# Shaping a minibinder for ribosomal protein bS6

Our target is the small ribosomal subunit protein bS6 from Desulfovibrionales: MVNKYEALLLFHPEVGTDGRRETLDKFAGVINSQGGQIVEEDDWGKRTLAYPIQKVTRGHYVRLEFALEGTAVTELERRIRITDGIMKFLTVKLADNFEPQAEEAA

Our starting binder is an 86-residue helical miniprotein: GLSPMEIYEAINRQLRQLLREAGSKAERREVLLILLVENGAAEDQYLKALREGDGKTKAEIEAEFREILAIIGRKVEEFQEAVRNQ

The predicted pose of the binder on its target:
Amino acid sequence: MVNKYEALLLFHPEVGTDGRRETLDKFAGVINSQGGQIVEEDDWGKRTLAYPIQKVTRGHYVRLEFALEGTAVTELERRIRITDGIMKFLTVKLADNFEPQAEEAA
Amino acid sequence: GLSPMEIYEAINRQLRQLLREAGSKAERREVLLILLVENGAAEDQYLKALREGDGKTKAEIEAEFREILAIIGRKVEEFQEAVRNQ
Repeated sequence: MVNKYEALLLFHPEVGTDGRRETLDKFAGVINSQGGQIVEEDDWGKRTLAYPIQKVTRGHYVRLEFALEGTAVTELERRIRITDGIMKFLTVKLADNFEPQAEEAA
Repeated sequence: GLSPMEIYEAINRQLRQLLREAGSKAERREVLLILLVENGAAEDQYLKALREGDGKTKAEIEAEFREILAIIGRKVEEFQEAVRNQ
């Protein structure tokens, strides 16, 4: 079944805007190829880390919200894990049995 | 006491519970950003250090991990205190 998820990505601060865009487009491609859909992308900006990670003290956080079959999430995670420039990521399920639809009209 | 991994697992369980209980998007964001991702990165660094050695003893590697876990634990406490005061 298709569920809704979010992934929080922590990019190395030296990955620039173009590098992050290229990487995020690749992940959107993986999601789309598995029958999923990006729901939302939030750039949470560069932030100071509580302790050094990979010898840097800042990182750039991006949140992806997406619809994807639960069986496909492991493959997305594998793709993220091997991507240079991502220091850490986390995936959280937000809802079961989600059907992506147009945003509610106000 | 608890081993470093037991402390890590306790923090991870606490963060997962806080994520489920978050009353707002802002609270949820704080749990995700600061506490949950950083806790996971701490584990990665610890396991990498154990695997590679890097000229450090196991005791030194454990001490470094415990120090990071203490920092994260204090951030969790600060978050909970802020939520209680709302």

The site is a face of the target's β-sheet, where Leu8, Leu10, Trp44, Tyr61, Leu90 and Val92 offer nonpolar surface among the charges of Glu6, Arg47 and Lys88. A neighbouring loop presents Ala50 and Tyr51. The binder lays helix 2 across the sheet, with helix 1 reaching Val92 and helix 3 reaching the loop.

Every structure and outcome we will discuss is a computational prediction, untested by experiment. Substitutions are always in the binder, and each mutant is built on the running best and compared with it.

## Helix 2 between the sheet and the Tyr51 loop

The sequence containing Leu19→Phe + Val37→Lys + Gln45→His is predicted to bind much more loosely. No reliable placement emerges, so we have no new contacts to read. Val37 had nestled against the target's Leu8, Leu10, Tyr61, Lys88 and Leu90. Putting a positive charge in that greasy patch, next to another lysine, is a plausible cause, though the other substitutions may contribute.

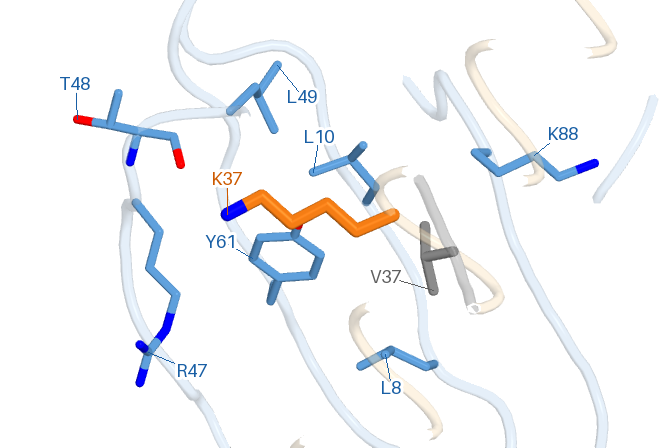
Val37→Lys, overlaid on the earlier pose near the target's Leu8, Leu10, Tyr61 and Lys88, with the old side chain gray, the new one orange and target residues blue. These views use one predicted model apiece and draw its polar contacts as dashes; some don't hold up in repeat predictions, and the text doesn't count them.

Relative to the running best, Ile71→Tyr makes the predicted interaction far weaker. Ile71, on helix 3, only grazed the target's Ala50, and tyrosine finds no lasting partner. Along helix 2, Leu36 gains sheet contacts while Val37 loses the target's Leu8 and Leu10. The larger ring may act indirectly, by disturbing how the helices sit together.

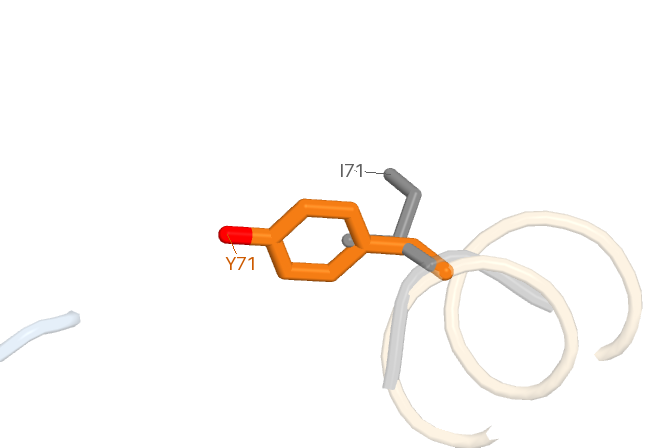
Ile71→Tyr, with the old binder overlaid on the new pose and no target residue near enough to draw.

All told, the Val37→Ala + Asp54→Lys + Phe79→Tyr variant is expected to bind more strongly. Positions 54 and 79 have no steady contact with the target, before or after. Ala37 gives up valine's nonpolar patch and forms a backbone hydrogen bond to the target's Tyr51. Meanwhile the binder's Leu36 reaches Leu8 and Tyr61, and its Leu35 reaches Leu90. A smaller residue may let the helix settle differently, but this mutant cannot apportion the credit. We carry all three forward.

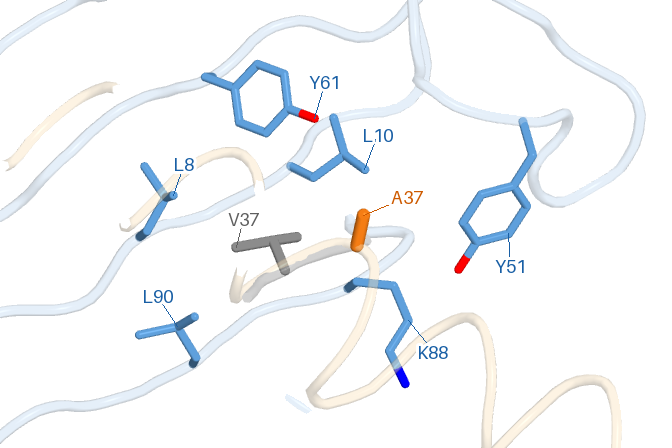
Val37→Ala, with the target's Leu8, Leu10, Tyr51, Tyr61, Lys88 and Leu90.

Now we make the change Ala41→Gly + Ile71→Phe, and the computed outcome is a decline in binding. Ala41 rested against the target's Ile53 and Lys88, whereas glycine makes only a backbone hydrogen bond to Tyr51. Phe71 touches the target's Ala50, as isoleucine does in the running best, but the binder's Lys75 loses hold of it. Either substitution could be responsible.

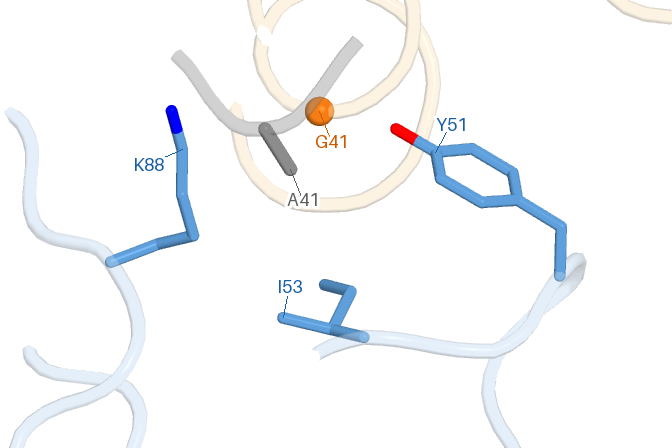
Ala41→Gly, with the target's Tyr51, Ile53 and Lys88.

## The rim of the site and its links to helix 2

Once Leu19→Arg is introduced, the modelled interaction weakens. This helix 1 position lies against the target's Val92 with either side chain, and the binder even gains contacts elsewhere, so the contacts do not explain the result. Perhaps a charged group is simply a poorer neighbour for valine than leucine is.

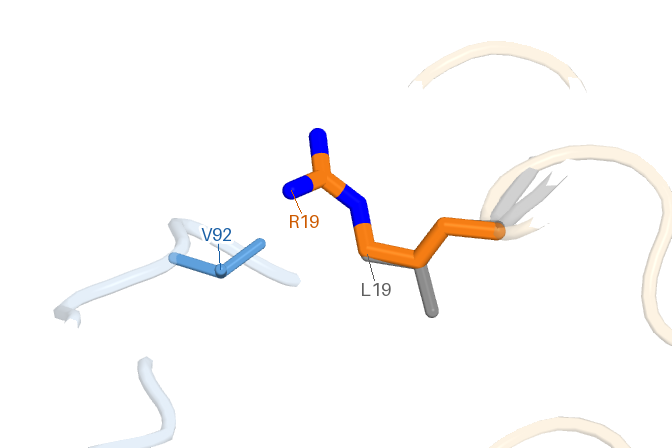
Leu19→Arg, beside the target's Val92.

The sequence containing Gln45→Asn is predicted to bind more tightly. Gln45, on helix 2, skimmed the target's loop from Tyr51 to Gln54, and the shorter amide brushes only Tyr51. The backbone hydrogen bond to Tyr51 passes from the binder's Ala42 to Ala41, which leaves the target's Ile53 and Lys88. We might infer that a shorter side chain lets the loop sit more comfortably. Asn45 joins the running best.

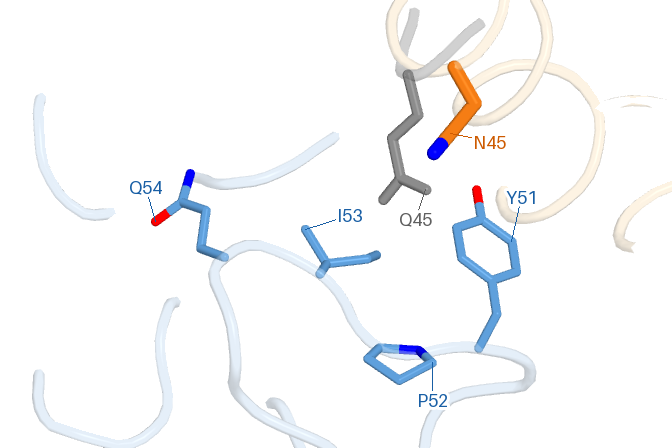
Gln45→Asn, with the target's Tyr51, Pro52, Ile53 and Gln54.

Relative to the running best, Ala37→Val makes the computed interaction far weaker. Valine regains its original patch, including the target's Leu8, Leu10 and Tyr61, but the whole pose shifts. The binder's Leu32 loses Glu6, Leu35 loses Leu90, and Leu36 loses Leu8. This substitution stands alone, so we can say that alanine is preferred here, even though valine touches more of the target. Its branched side chain probably makes the helix harder to seat.

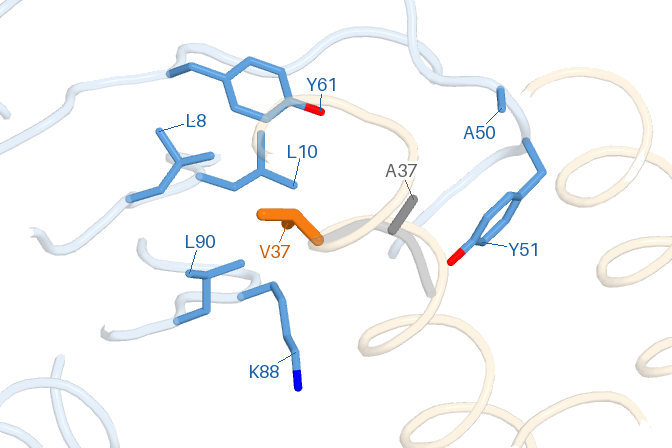
Ala37→Val, with the target's Leu8, Leu10, Tyr51, Tyr61, Lys88 and Leu90.

All told, the Ala41→Gly variant is expected to bind more weakly. Ala41 both leaned on the target's Tyr51 and hydrogen-bonded to it through the backbone. Glycine hardly reaches Tyr51 or Lys88, and the salt bridge from the binder's Asp44 to Lys88 disappears. The methyl group likely matters both as a contact and because alanine favors a helix more than glycine does.

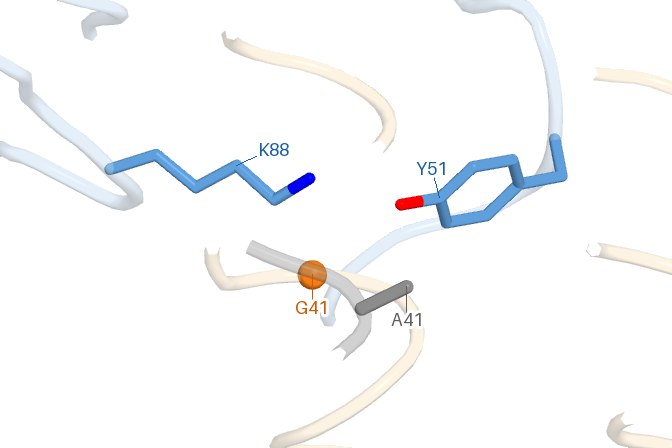
Ala41→Gly, with the target's Tyr51 and Lys88.

## Along helix 2, from the target's Trp44 to Lys88

We make the change Leu32→Tyr, and the predicted outcome is a steep decline in binding. Leu32 fitted against the target's Glu6 and Trp44, and with tyrosine the binder cannot be positioned with any certainty. A long, rigid ring with a polar tip may not fit that space, although we have no dependable structure to confirm it.

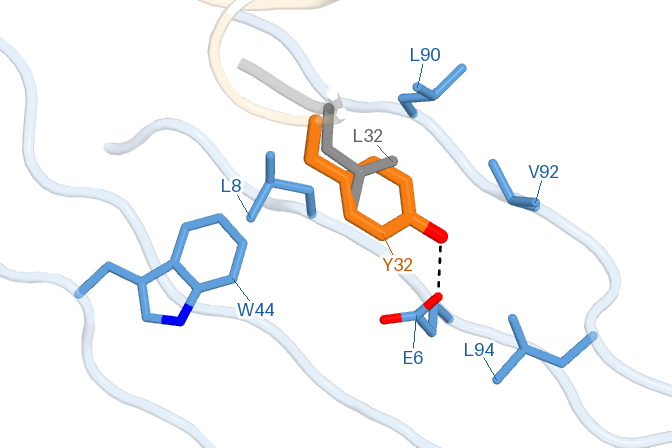
Leu32→Tyr, with the target's Glu6, Leu8, Trp44, Leu90, Val92 and Leu94.

Once Met5→Glu + Glu9→Phe + Ala37→Val is introduced, the modelled interaction weakens. Positions 5 and 9, on helix 1, stay clear of the target. This time Val37 has no stable contact either, so its backbone hydrogen bond to the target's Tyr51 is gone. The binder's Leu36 trades Leu90 for Leu10. Valine is the natural suspect, given its effect alone.

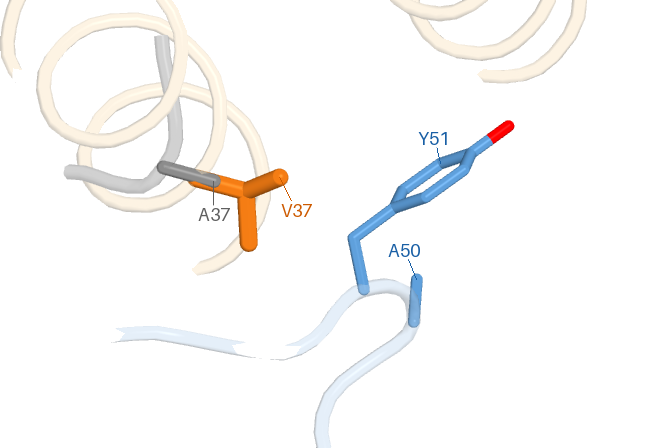
Ala37→Val, with the target's Ala50 and Tyr51.

The sequence containing Leu19→Trp + Leu33→Pro + Asn39→Asp is predicted to bind far more loosely. Trp19 keeps the target's Val92 and adds a hydrogen bond to Glu6, while position 39 still just grazes Leu90. Pro33 keeps the target's Trp44 and Tyr61 but exchanges Arg47 for Leu8. Proline lacks the backbone NH that a helix needs, so it may distort helix 2, though its effect is not isolated.

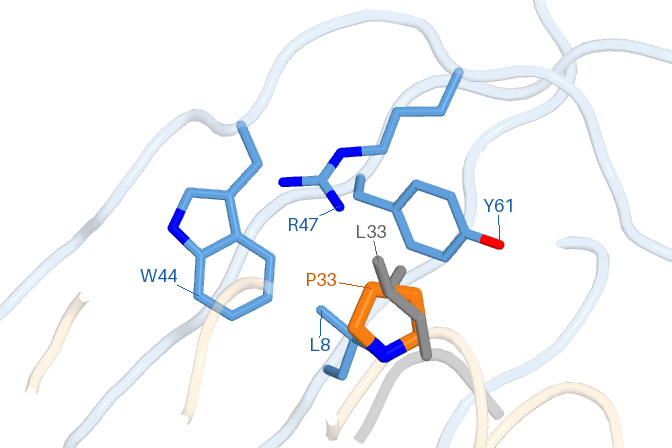
Leu33→Pro, with the target's Leu8, Trp44, Arg47 and Tyr61.

Relative to the running best, Ile7→Glu + Ala37→Val makes the expected interaction much weaker. Neither residue at position 7 engages the target, though a charge there could affect the binder's own fold. Val37 keeps the backbone hydrogen bond to the target's Tyr51 and also presses against that residue, while the binder's other bond to Tyr51 moves from Ala41 back to Ala42. So valine's apparent cost need not involve losing its own hydrogen bond.

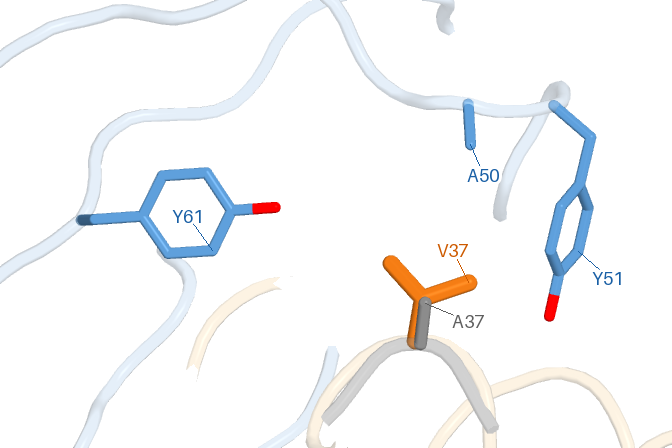
Ala37→Val, with the target's Ala50, Tyr51 and Tyr61.

All told, the Leu33→Tyr + Gly40→Leu + Lys75→Ala variant is computed to bind far more weakly. Tyr33 hydrogen-bonds to the backbone of the target's Thr48 but abandons Trp44. Where the binder's Gly40 made only glancing contact, leucine pushes against the target's Leu10, Ile53, Met87 and Lys88. Ala75 no longer reaches Ala50. The pose moves, breaking the salt bridge from the binder's Arg28 to Glu6, and we can guess that the added bulk displaces helix 2.

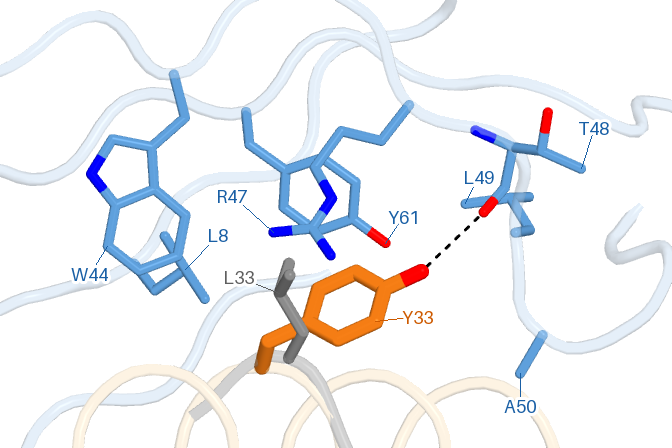
Leu33→Tyr, with the target's Trp44, Arg47, Thr48 and Tyr61.

Now we make the change Gly40→Ser + Ile68→Val, and the modelled outcome is a sharp decline in binding. Ser40 gains a hydrogen bond to the target's Lys88, and Val68 still meets Tyr51 as isoleucine did. However, the binder's Ala37 and Ala41 both lose their backbone bonds to Tyr51. Even a small side chain at position 40 may be too much, though the shortening at 68 could also matter.

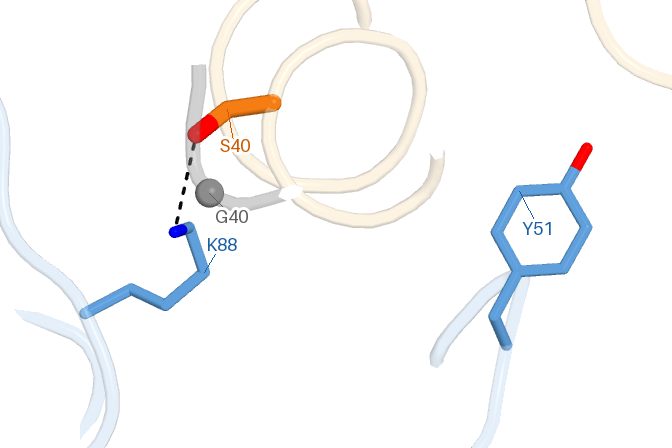
Gly40→Ser, with the target's Tyr51 and Lys88.

Once Leu36→His is introduced, the predicted interaction weakens greatly. Leu36 sits at the centre of the site, against the target's Leu8, Tyr61, Lys88, Phe89 and Leu90. Histidine keeps all of these and adds Leu10, while the binder's Leu32 slips off Glu6. Touching is evidently not enough: a flat, polar ring probably matches this nonpolar surface less well than leucine does.

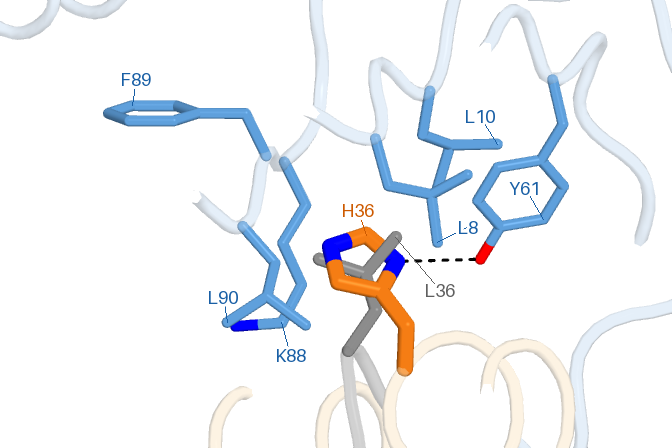
Leu36→His, with the target's Leu8, Leu10, Tyr61, Lys88, Phe89 and Leu90.

The sequence containing Glu30→Asp + Leu36→Phe + Ile68→Leu is expected to bind much more loosely. Asp30 loses glutamate's faint contact with the target's Arg47, and Leu68 stays against Tyr51. Phe36 touches the same residues as histidine did. The binder's Leu32 again loses Glu6, and its Ala37 loses the bond to Tyr51. Since phenylalanine is nonpolar, ring shape may be the shared problem, with the caveat that two other positions change too.

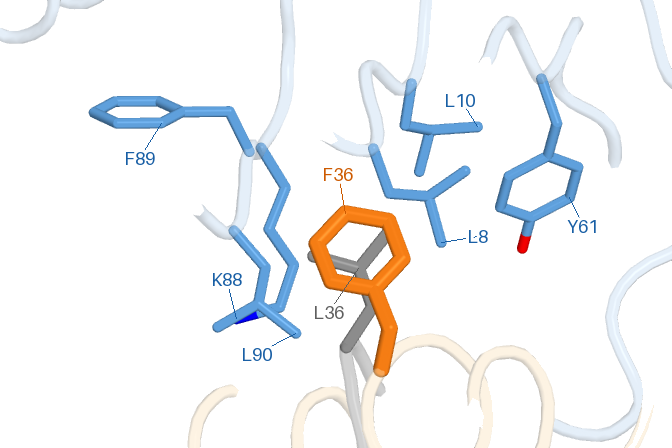
Leu36→Phe, with the target's Leu8, Leu10, Tyr61, Lys88, Phe89 and Leu90.

Relative to the running best, Glu9→Phe + Leu33→Ile makes the computed interaction stronger. Position 9 remains away from the target, and Ile33 lies against the same Trp44, Arg47 and Tyr61 as leucine. What is new is a salt bridge from the binder's Glu30 to Arg47, and a contact from its Ile71 to Ala50. Isoleucine's branching may adjust the fit, or Phe9 may act through the fold. We carry both forward.

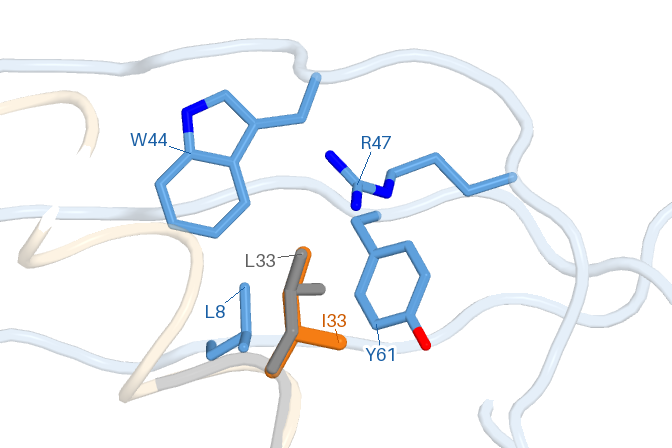
Leu33→Ile, with the target's Leu8, Trp44, Arg47 and Tyr61.

All told, the Ile33→Leu + Ala37→Val variant is predicted to bind far more weakly. Leu33 keeps isoleucine's partners, and Val37 retains its backbone bond to the target's Tyr51 while adding Leu49, Ile53 and Tyr61. Yet the binder's Glu30 salt bridge, Ile71 contact and Ala41 hydrogen bond all vanish. Valine is costly on its own, so we cannot tell how much is due to position 33.

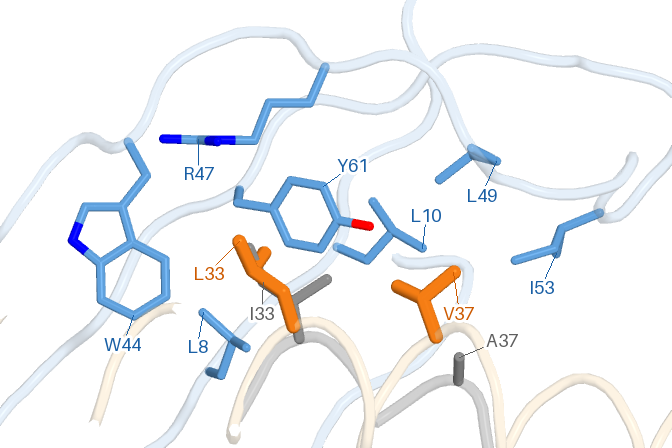
Ile33→Leu + Ala37→Val, with the target's Trp44, Arg47, Leu49, Ile53 and Tyr61.

## What this target wants

The best design overall carries Glu9→Phe + Leu33→Ile + Val37→Ala + Gln45→Asn + Asp54→Lys + Phe79→Tyr. It has a confidently modelled interface and is predicted to bind far better than the starting binder.

Here is its sequence: GLSPMEIYFAINRQLRQLLREAGSKAERREVLIILLAENGAAEDNYLKALREGKGKTKAEIEAEFREILAIIGRKVEEYQEAVRNQ

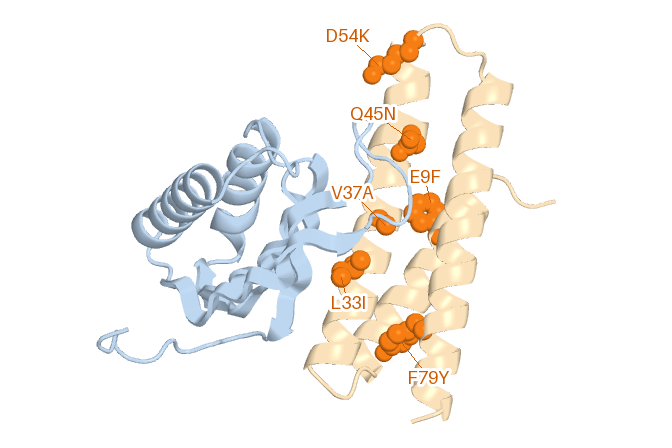
The whole final complex, with the target pale blue, the binder pale orange and the side chains that differ from the start as orange spheres.

The predictions favor a helix that meets the sheet with medium-sized aliphatic side chains. In the binder, that means leucine at 32 against Glu6 and Trp44, isoleucine or leucine at 33 against Trp44, Arg47 and Tyr61, and leucine at 36 on the central patch around Leu8 and Leu90. Leucines at 19 and 35 extend the contact to the target's Val92 and Leu90.

Toward the Tyr51 loop, they favor small residues. The binder's Ala37, Gly40 and Ala41 bring its backbone close enough to hydrogen-bond with Tyr51 and Lys88, and asparagine is preferred to glutamine at 45. Ile68, Ile71 and Lys75 on helix 3 flank that loop. Around the edges, the binder's Arg28, Glu30 and Asp44 pair with the target's Glu6, Arg47 and Lys88, respectively.

The clearest things to avoid, on these predictions, are valine at 37, glycine at 41, arginine at 19, histidine at 36 and tyrosine at 32 or 71. Combined substitutions also cast doubt on lysine at 37, proline or tyrosine at 33, phenylalanine at 36 and any side chain at 40. Throughout, a side chain that lets helix 2 sit well appears to count for more than one that adds contacts of its own.